A nanobody against GrlR, variant by variant

The target is GrlR, a negative regulator of the type III secretion system, from Maricaulaceae. The binder is a nanobody, a single antibody domain with three binding loops, CDR1 to CDR3. All structures and outcomes here are computed predictions, and none is measured.

Target sequence: MNNGLYIASFRTPLDDAKGVIMIQDQKVMGGDSGMYYVGSVSGPDNDLQVKMVVTNHDPSRLSVFGEFDKFALTLTGKREGDSYVFQGRADAAPSMRFEAVLEKAAD

Starting design: QVQLVESGGGLVQPGGSLRLSCVASGFTFGSSIFDFMGWFRQAPGKEREGLSRILLESGGGTSYSDSVKGRFTISRDNAKNTVYLQMNSLKPEDTAVYYCARAQTVDDGIEAYNYWGQGTQVTVSS

Backbone model:
Amino acid sequence: MNNGLYIASFRTPLDDAKGVIMIQDQKVMGGDSGMYYVGSVSGPDNDLQVKMVVTNHDPSRLSVFGEFDKFALTLTGKREGDSYVFQGRADAAPSMRFEAVLEKAAD
Amino acid sequence: QVQLVESGGGLVQPGGSLRLSCVASGFTFGSSIFDFMGWFRQAPGKEREGLSRILLESGGGTSYSDSVKGRFTISRDNAKNTVYLQMNSLKPEDTAVYYCARAQTVDDGIEAYNYWGQGTQVTVSS
């Protein structure tokens, strides 16, 4: 996965949101107005794996999974042209499907 | 009441080109980041196969099957609610009914496509 700054658009059945993510040397770091995320990405562009921890930094806000303060998110994905697509689940809400589209904003 | 209508099929010689169009109604292109349009085809006696898909929001991420990569190009005009398939270097094995379809998920399996056009026939005569 190429290094750079990305706009992430993501959703579950409960909600959708956008965040900003930096990818650098397989590290994933980012956030939105309610949550921040830290993790890693591995694998080739046709079989990407992401593992990250999502942590609430604003008690007045919810994640797209609802009222969870901290949880692990496991994703699989691939490159599609200039975009990356991901899907997966959170450990705190394993019945909810998570989807994301990442588009590069800067190098 | 999502509707998809393909056009631009016909008879063409091997090595020729065609441009298919798919006009959509009942939703607006670019109103959701999770909207995809795809092109599929089905030849007589074969299963329906995916050829290409395009993300309908800005950036327009695209993908292609190995069978058409380099020969076919998917594109869109969101102002016209239309997706295109430019088909170049056509071969007799490209003879099929061509379908456009809509999915509202990053999942790329054929079952993820909930809305389908009626199809347009493409015949490449040998």
């Amino acid at each position: 996965m190429n290094n750079g700054l990305y706009i992430a658009s993501f959703r579950t059945p409960l909600d959708d949101a956008k965040g900003v993510i930096m990818i650098q040397d397989q590290k994933v770091m980012g956030g939105d107005s309610g949550m921040y995320y830290v993790g890693s990405v591995s694998g080739p562009d046709n079989d990407l794996q992401v593992k990250m921890v999502v942590t609430n930094h604003d008690p007045s806000r919810l994640s797209v999974f609802g009222e969870f303060d901290k949880f692990a998110l496991t994703l699989t994905g691939k490159r599609e042209g200039d975009s990356y697509v991901f899907q997966g689940r959170a450990d705190a809400a394993p019945s909810m499907r998570f989807e994301a589209v990442l588009e590069k904003a800067a190098d | 009441q999502v509707q998809l209508v393909e056009s631009g099929g016909g008879l063409v010689q091997p090595g020729g080109s065609l441009r298919l169009s798919c006009v959509a109604s009942g939703f607006t292109f670019g109103s959701s980041i999770f909207d995809f349009m795809g092109w599929f085809r089905q030849a007589p006696g074969k299963e329906r196969e995916g050829l290409s898909r395009i993300l309908l929001e800005s950036g327009g991420g695209t993908s292609y099957s190995d069978s058409v990569k380099g020969r076919f190009t998917i594109s869109r005009d969101n102002a016209k609610n239309t997706v295109y398939l430019q088909m170049n270097s056509l071969k007799p094995e490209d003879t099929a009914v061509y379908y456009c379809a809509r999915a509202q998920t990053v999942d790329d399996g054929i079952e993820a496509y909930n809305y389908w056009g009626q199809g347009t026939q493409v015949t490449v005569s040998s």

Residues are numbered sequentially along each chain, without an antibody scheme. Target residues are always identified as such, and all others belong to the binder.

The starting design sits on a surface made mostly of β-strands. In CDR1, F34 lies across target S9, F10, R11, E99, A100 and V101, while I33 rests against target S9 and V101. In CDR2, R53 forms a salt bridge with target E80, and the backbone of T62 hydrogen-bonds to that of target G81. Framework residue S63 also leans on target E80.

In CDR3, Q104 makes a backbone hydrogen bond to target R11. T105 and the backbone of V106 bond to target E99, and V106 also nestles against target V85 and E99. D108 forms a salt bridge with target K78, though it lies near the like charge of target E80. This design is the current lead until a variant outranks it.

1. R53E+E57K gives a far poorer predicted binder. These CDR2 replacements reverse two charges: R53 pairs with target E80 in the lead, whereas E57 only grazes target E103. The variant cannot be placed reliably on the target, so its contacts are unknown. A plausible inference is that glutamate at 53 turns attraction into repulsion, though the two effects are not separated here.

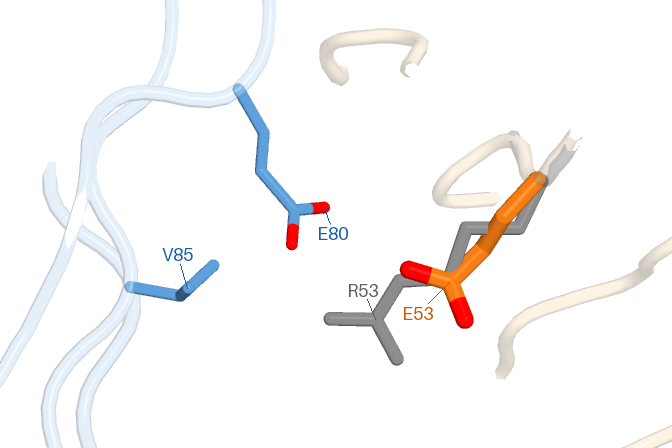
R53E overlaid on the lead's pose near target E80 and V85, with the old side chain gray, the new one orange and target residues blue. Here and below, any dashes link polar atoms that lie close in one sampled model; a bond that most other predictions lack is treated as absent in the text.

2. With R53V+D108Q, predicted affinity is lower. Valine in CDR2 cannot reproduce the salt bridge to target E80, and glutamine in CDR3 lacks the charge that pairs with target K78. No dependable structure emerges, but losing this charge pairing probably outweighs any relief from removing an acid near target E80.

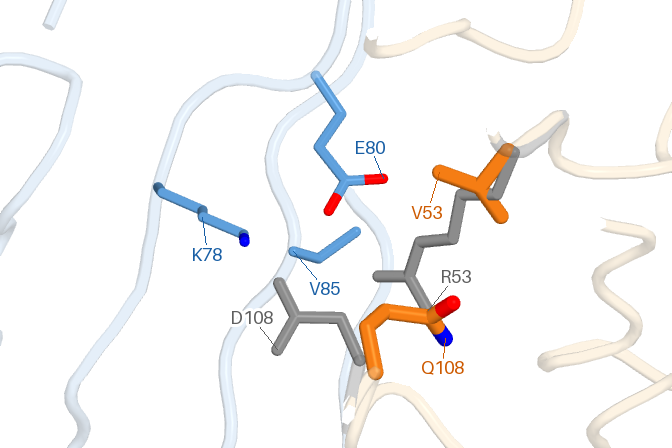
R53V and D108Q overlaid on the lead's pose, with target K78, E80 and V85.

3. R53N alone is predicted to weaken binding greatly. Asparagine is polar, but it is neutral and much shorter than arginine, so it cannot supply the salt bridge to target E80. The variant's placement is uncertain. Because only one residue changes, the loss can be assigned to position 53, where charge and reach both seem likely to matter.

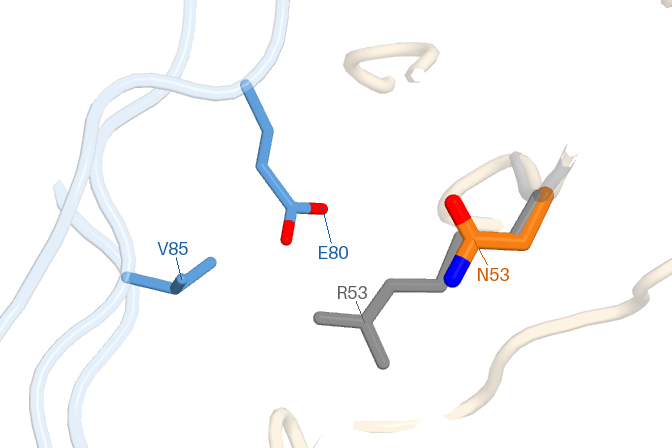
R53N superimposed on the lead's pose beside target E80 and V85.

4. The CDR3 pair T105E+D108Y is predicted to be deleterious. In the lead, T105 hydrogen-bonds to target E99 and D108 pairs with target K78. Glutamate would bring one acid up against another, while tyrosine would trade a salt bridge for a bulky neutral ring. Either could explain the result, and there is no trustworthy pose to distinguish them.

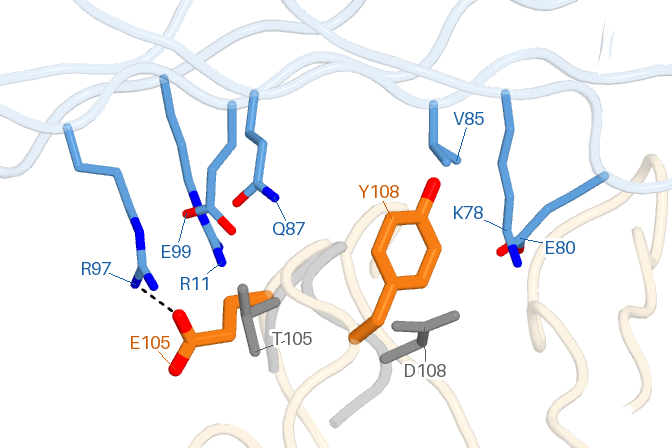
T105E and D108Y among target residues including K78, E80, R97 and E99.

5. S58D+T62A, both in CDR2, is predicted to be neutral. Position 58 stays in marginal contact with target E103. Alanine at 62 keeps the hydrogen bond to target G81, which makes sense because a bond between backbones needs no threonine side chain. Elsewhere, D107 gains a salt bridge with target R97, and I33 shifts from target S9 to target D16. These changes bring no net advantage, so the lead stays.

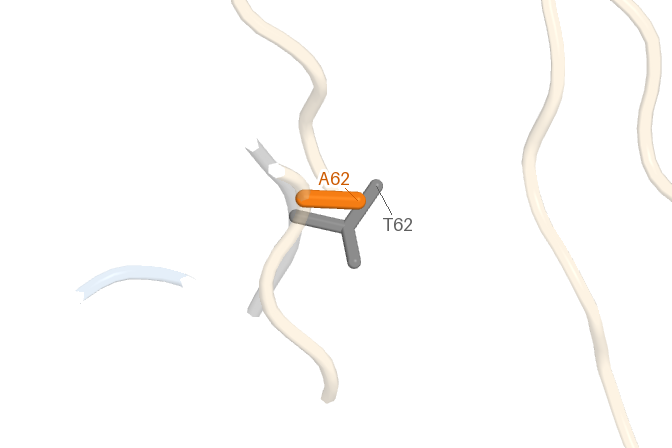
T62A, with no target residue near enough to be drawn.

6. Predicted affinity is far lower for F34M+R53N. Flexible methionine replaces the CDR1 ring that spreads over the target strands around F10 and A100, and asparagine again removes the partner of target E80. The complex cannot be modelled with confidence. Since R53N alone already causes a large loss, this variant says little about methionine at 34.

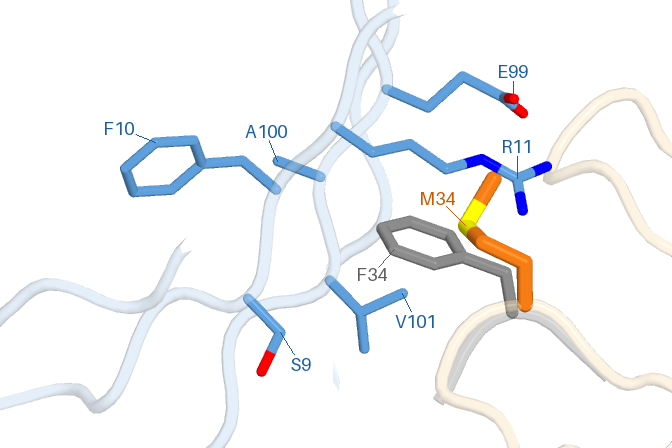
F34M overlaid on the lead's pose, with target S9 to R11 and E99 to V101.

7. I33V+G59Y leaves predicted affinity about the same. The smaller valine in CDR1 still meets target S9 but no longer target V101. In CDR2, tyrosine settles against target E103, which glycine hardly reaches, and R53 now lies near the like charge of target K78. Gains and losses may cancel, or each may be minor. Neither replacement is kept.

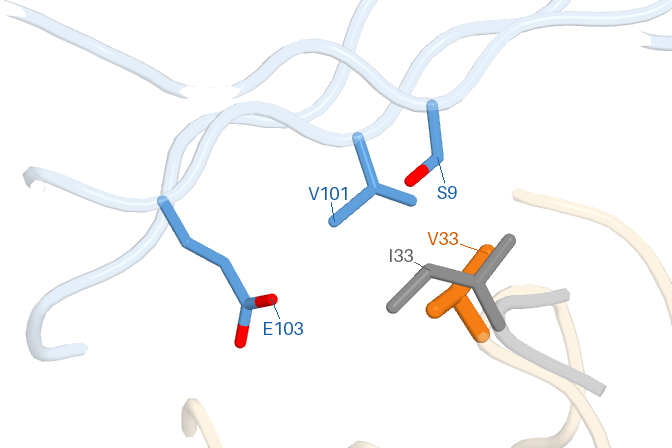
I33V with target S9, V101 and E103.

8. R53N+Q104Y is a much poorer predicted binder. The lead's Q104 bonds to target R11 through its backbone, which tyrosine could in principle also do, but no reliable pose shows whether it does. Loss of the arginine facing target E80 could account for the whole decline, leaving the effect of tyrosine in CDR3 open.

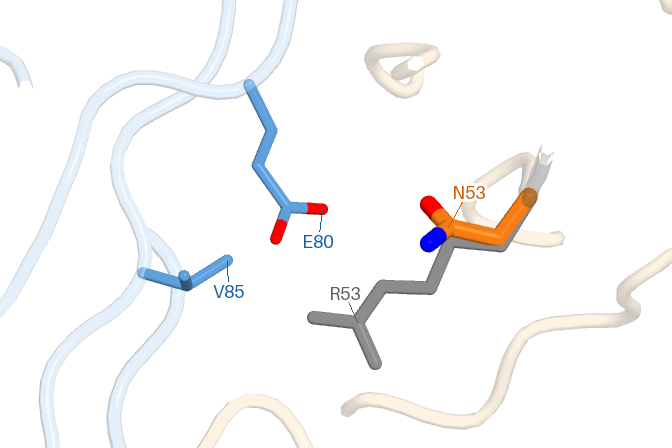
R53N from this variant, placed on the lead's pose with target E80 and V85.

9. T62H+D108E is predicted to weaken binding. Glutamate preserves the charge that pairs with target K78, but its extra length might spoil the geometry or bring it closer to target E80. Histidine adds bulk where CDR2 meets the backbone of target G81. The new contacts are uncertain and the old ones do not clearly explain the loss, so neither replacement can be singled out.

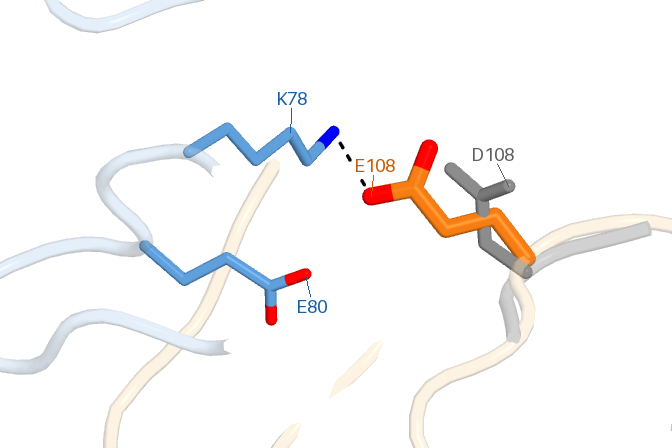
D108E beside target K78 and E80.

10. For R53T+D107E, predicted affinity is lower. D107 in CDR3 only brushes target Q87 and E99, and glutamate retains its charge. Threonine at 53, however, gives up the salt bridge to target E80. That is the likelier cause by inference, since this variant, like the others lacking R53, finds no convincing position on the target.

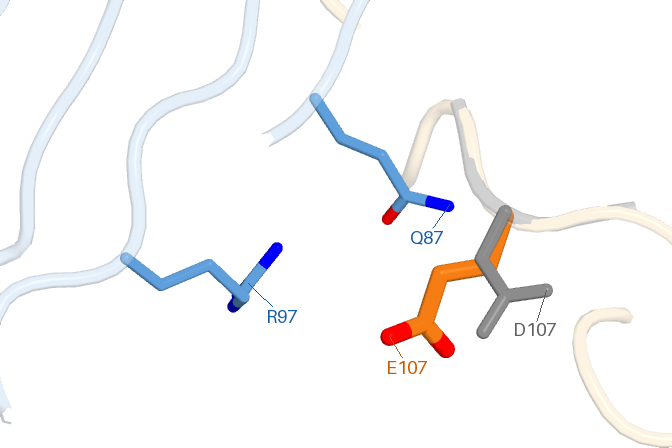
D107E with target Q87 and R97.

11. L55E is predicted to be strongly deleterious. This CDR2 leucine makes only light contact with target S83, V101 and E103, yet the variant has no well-defined binding mode. With target E103 and E80 in the neighbourhood, an added negative charge is probably repelled. A position with little direct contact can still be sensitive to what occupies it.

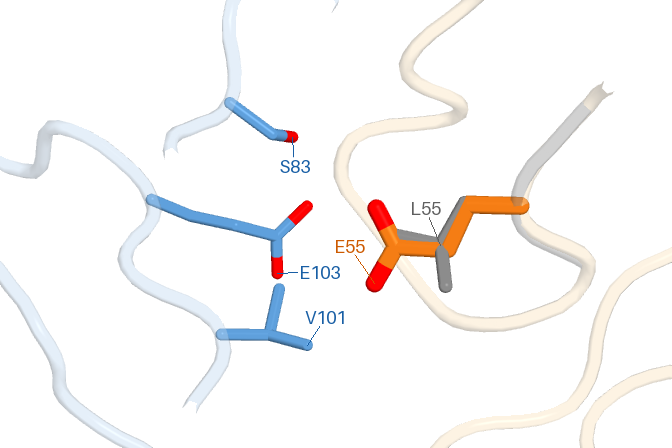
L55E overlaid on the lead's pose, with target S83, V101 and E103.

12. S58G is predicted to strengthen binding. Position 58 itself only skims target E103, before and after, but neighbouring G59 gains a backbone hydrogen bond to that glutamate. Glycine permits backbone angles that other residues disfavor, and this freedom may let CDR2 turn an amide toward the carboxylate. The variant becomes the current lead.

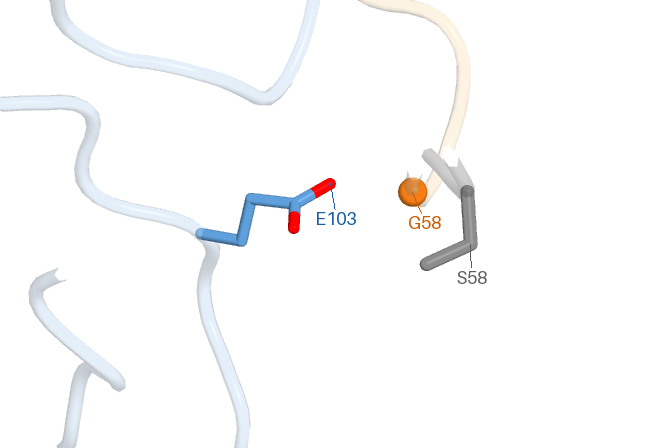
S58G near target E103.

13. G58N, made on that lead, gives a poorer predicted binder. Asparagine adds no substantial contact with target E103. Over in CDR1, I33 leaves target S9 and V101 and rests on target D16. This suggests a subtle change in how the nanobody sits, although the local contacts do not explain it. Glycine stays at 58.

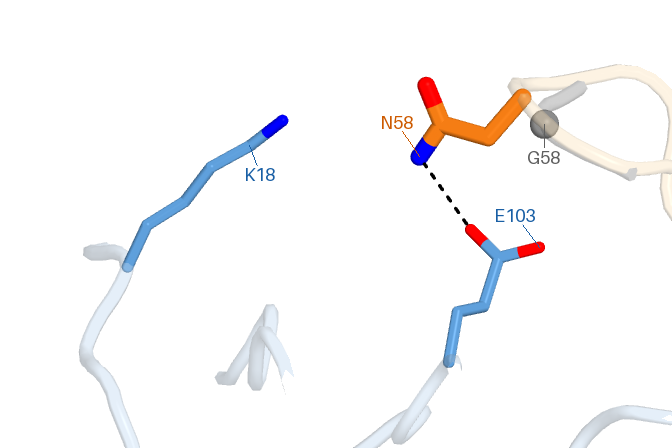
G58N with target K18 and E103.

14. With I33P+E57Y, predicted affinity is higher. Proline keeps the contact with target S9, gives up target V101 and may stiffen CDR1. Tyrosine at 57 removes an acid from the vicinity of target E103 and forms a hydrogen bond to target K18. That exchange looks chemically favorable, but neither replacement is tested alone, so the credit belongs to the pair. Both join S58G in the current lead.

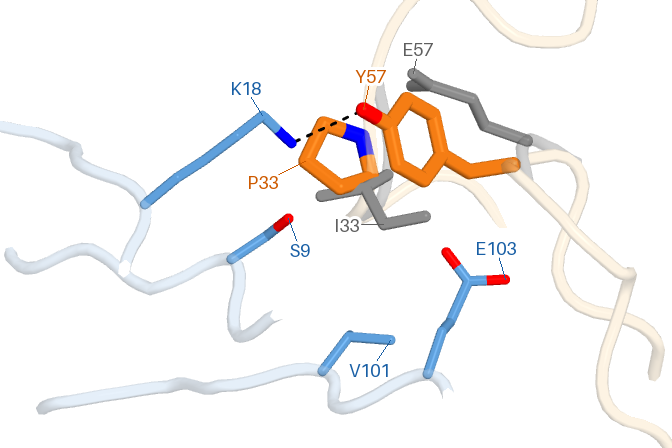
I33P and E57Y with target S9, K18, V101 and E103.

15. F34D+Y57L is predicted to weaken binding sharply. Aspartate puts a small charged group where the aromatic ring covers target F10, R11, E99, A100 and V101, and leucine cannot make tyrosine's hydrogen bond to target K18. The modelled placement is unreliable. Lost packing and the cost of burying an acid near target E99 are plausible causes, as is the missing bond at 57.

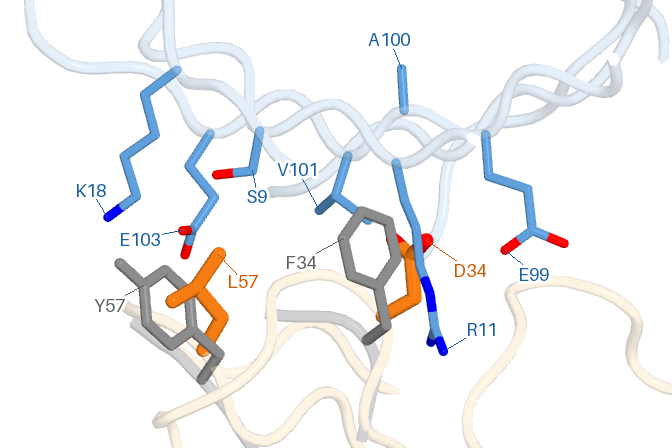
F34D and Y57L among target residues including R11, K18, E99 and V101.

16. The CDR2 pair L55Q+T62F is predicted to be beneficial. Glutamine hydrogen-bonds to target E80 and S83, where leucine offers only glancing contact. It is about the size of the glutamate in variant 11, but its neutral amide can donate a hydrogen bond to an acid, which may explain the contrast. Phenylalanine retains the lead's backbone bonds to target E80 and G81 and adds packing against the latter. Elsewhere, F34 regains target S9, V106 reaches target Q87, and S63 and D108 are no longer close against target E80. Both replacements enter the current lead, with their separate shares unknown.

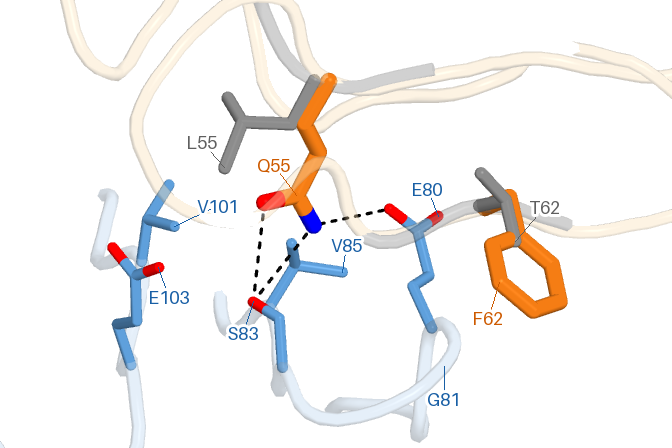
L55Q and T62F with target E80, G81, S83, V85, V101 and E103.

17. G61V makes predicted affinity much lower. In the lead, this CDR2 glycine lies at the fringe of target E80 and S83. Valine gains a backbone bond to target G81, and F62 now presses on target E80. However, the hydrogen bonds from Q55 and the F62 backbone to target E80 disappear, as does that from G59 to target E103. A side chain here appears to reshape the loop at its neighbours' expense.

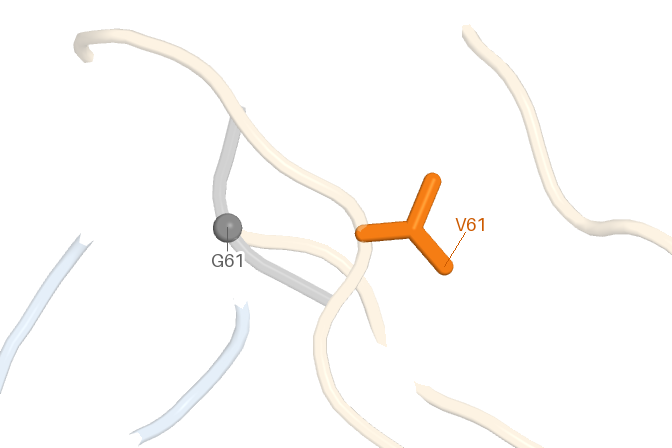
G61V with the earlier binder laid onto the variant's pose and no target residue close enough to be drawn.

18. F34Y+G61R yields a far poorer predicted binder. Tyrosine keeps most of the ring's packing, apart from target A100, and adds hydrogen bonds to the backbone of target S9, F10 and R11. Arginine at 61 bonds to target G81 through its backbone, as valine does, and the same bonds from Q55, G59 and F62 are lost. The repeated pattern points to position 61, although the tyrosine's own effect is not isolated. The lead is unchanged.

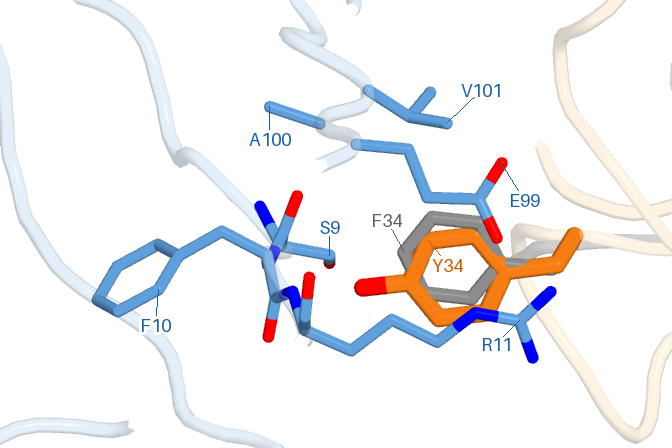
F34Y with target S9, F10, R11, E99, A100 and V101.

The best design overall is variant 16, which carries I33P+L55Q+E57Y+S58G+T62F. It is a far better predicted binder than the starting design, and its interface is modelled with confidence.

Final design: QVQLVESGGGLVQPGGSLRLSCVASGFTFGSSPFDFMGWFRQAPGKEREGLSRIQLYGGGGFSYSDSVKGRFTISRDNAKNTVYLQMNSLKPEDTAVYYCARAQTVDDGIEAYNYWGQGTQVTVSS

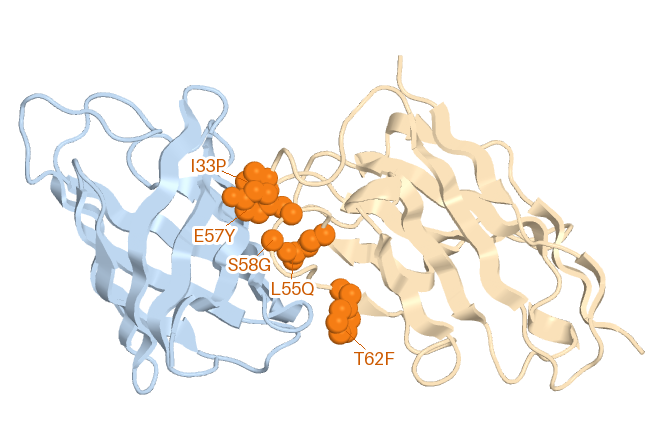
The whole final complex, with the target pale blue, the binder pale orange and the side chains that differ from the start as orange spheres.

The predictions favor a binder that covers this target's strands while matching its exposed charges. The clearest preference is for arginine at 53, opposite target E80, since every variant without it ranks lower. Phenylalanine at 34 supplies broad packing, and aspartate at 108 pairs with target K78, although both are only replaced alongside other residues. In CDR3, Q104, T105 and V106 add hydrogen bonds and packing around target R11, V85, Q87, R97 and E99, while F36 in CDR1 also meets target V85.

Along CDR2, the predictions favor neutral hydrogen-bonding side chains, with glutamine at 55 for target E80 and S83 and tyrosine at 57 for target K18. The support for these is shared with phenylalanine at 62 and proline at 33, respectively. Glycine is favored at 58 and 61, apparently because it lets the loop's backbone reach target E103 and E80. The changes to avoid are removing R53, placing an acid at 55 and adding bulk at 61, where a new contact comes at the cost of the surrounding hydrogen bonds.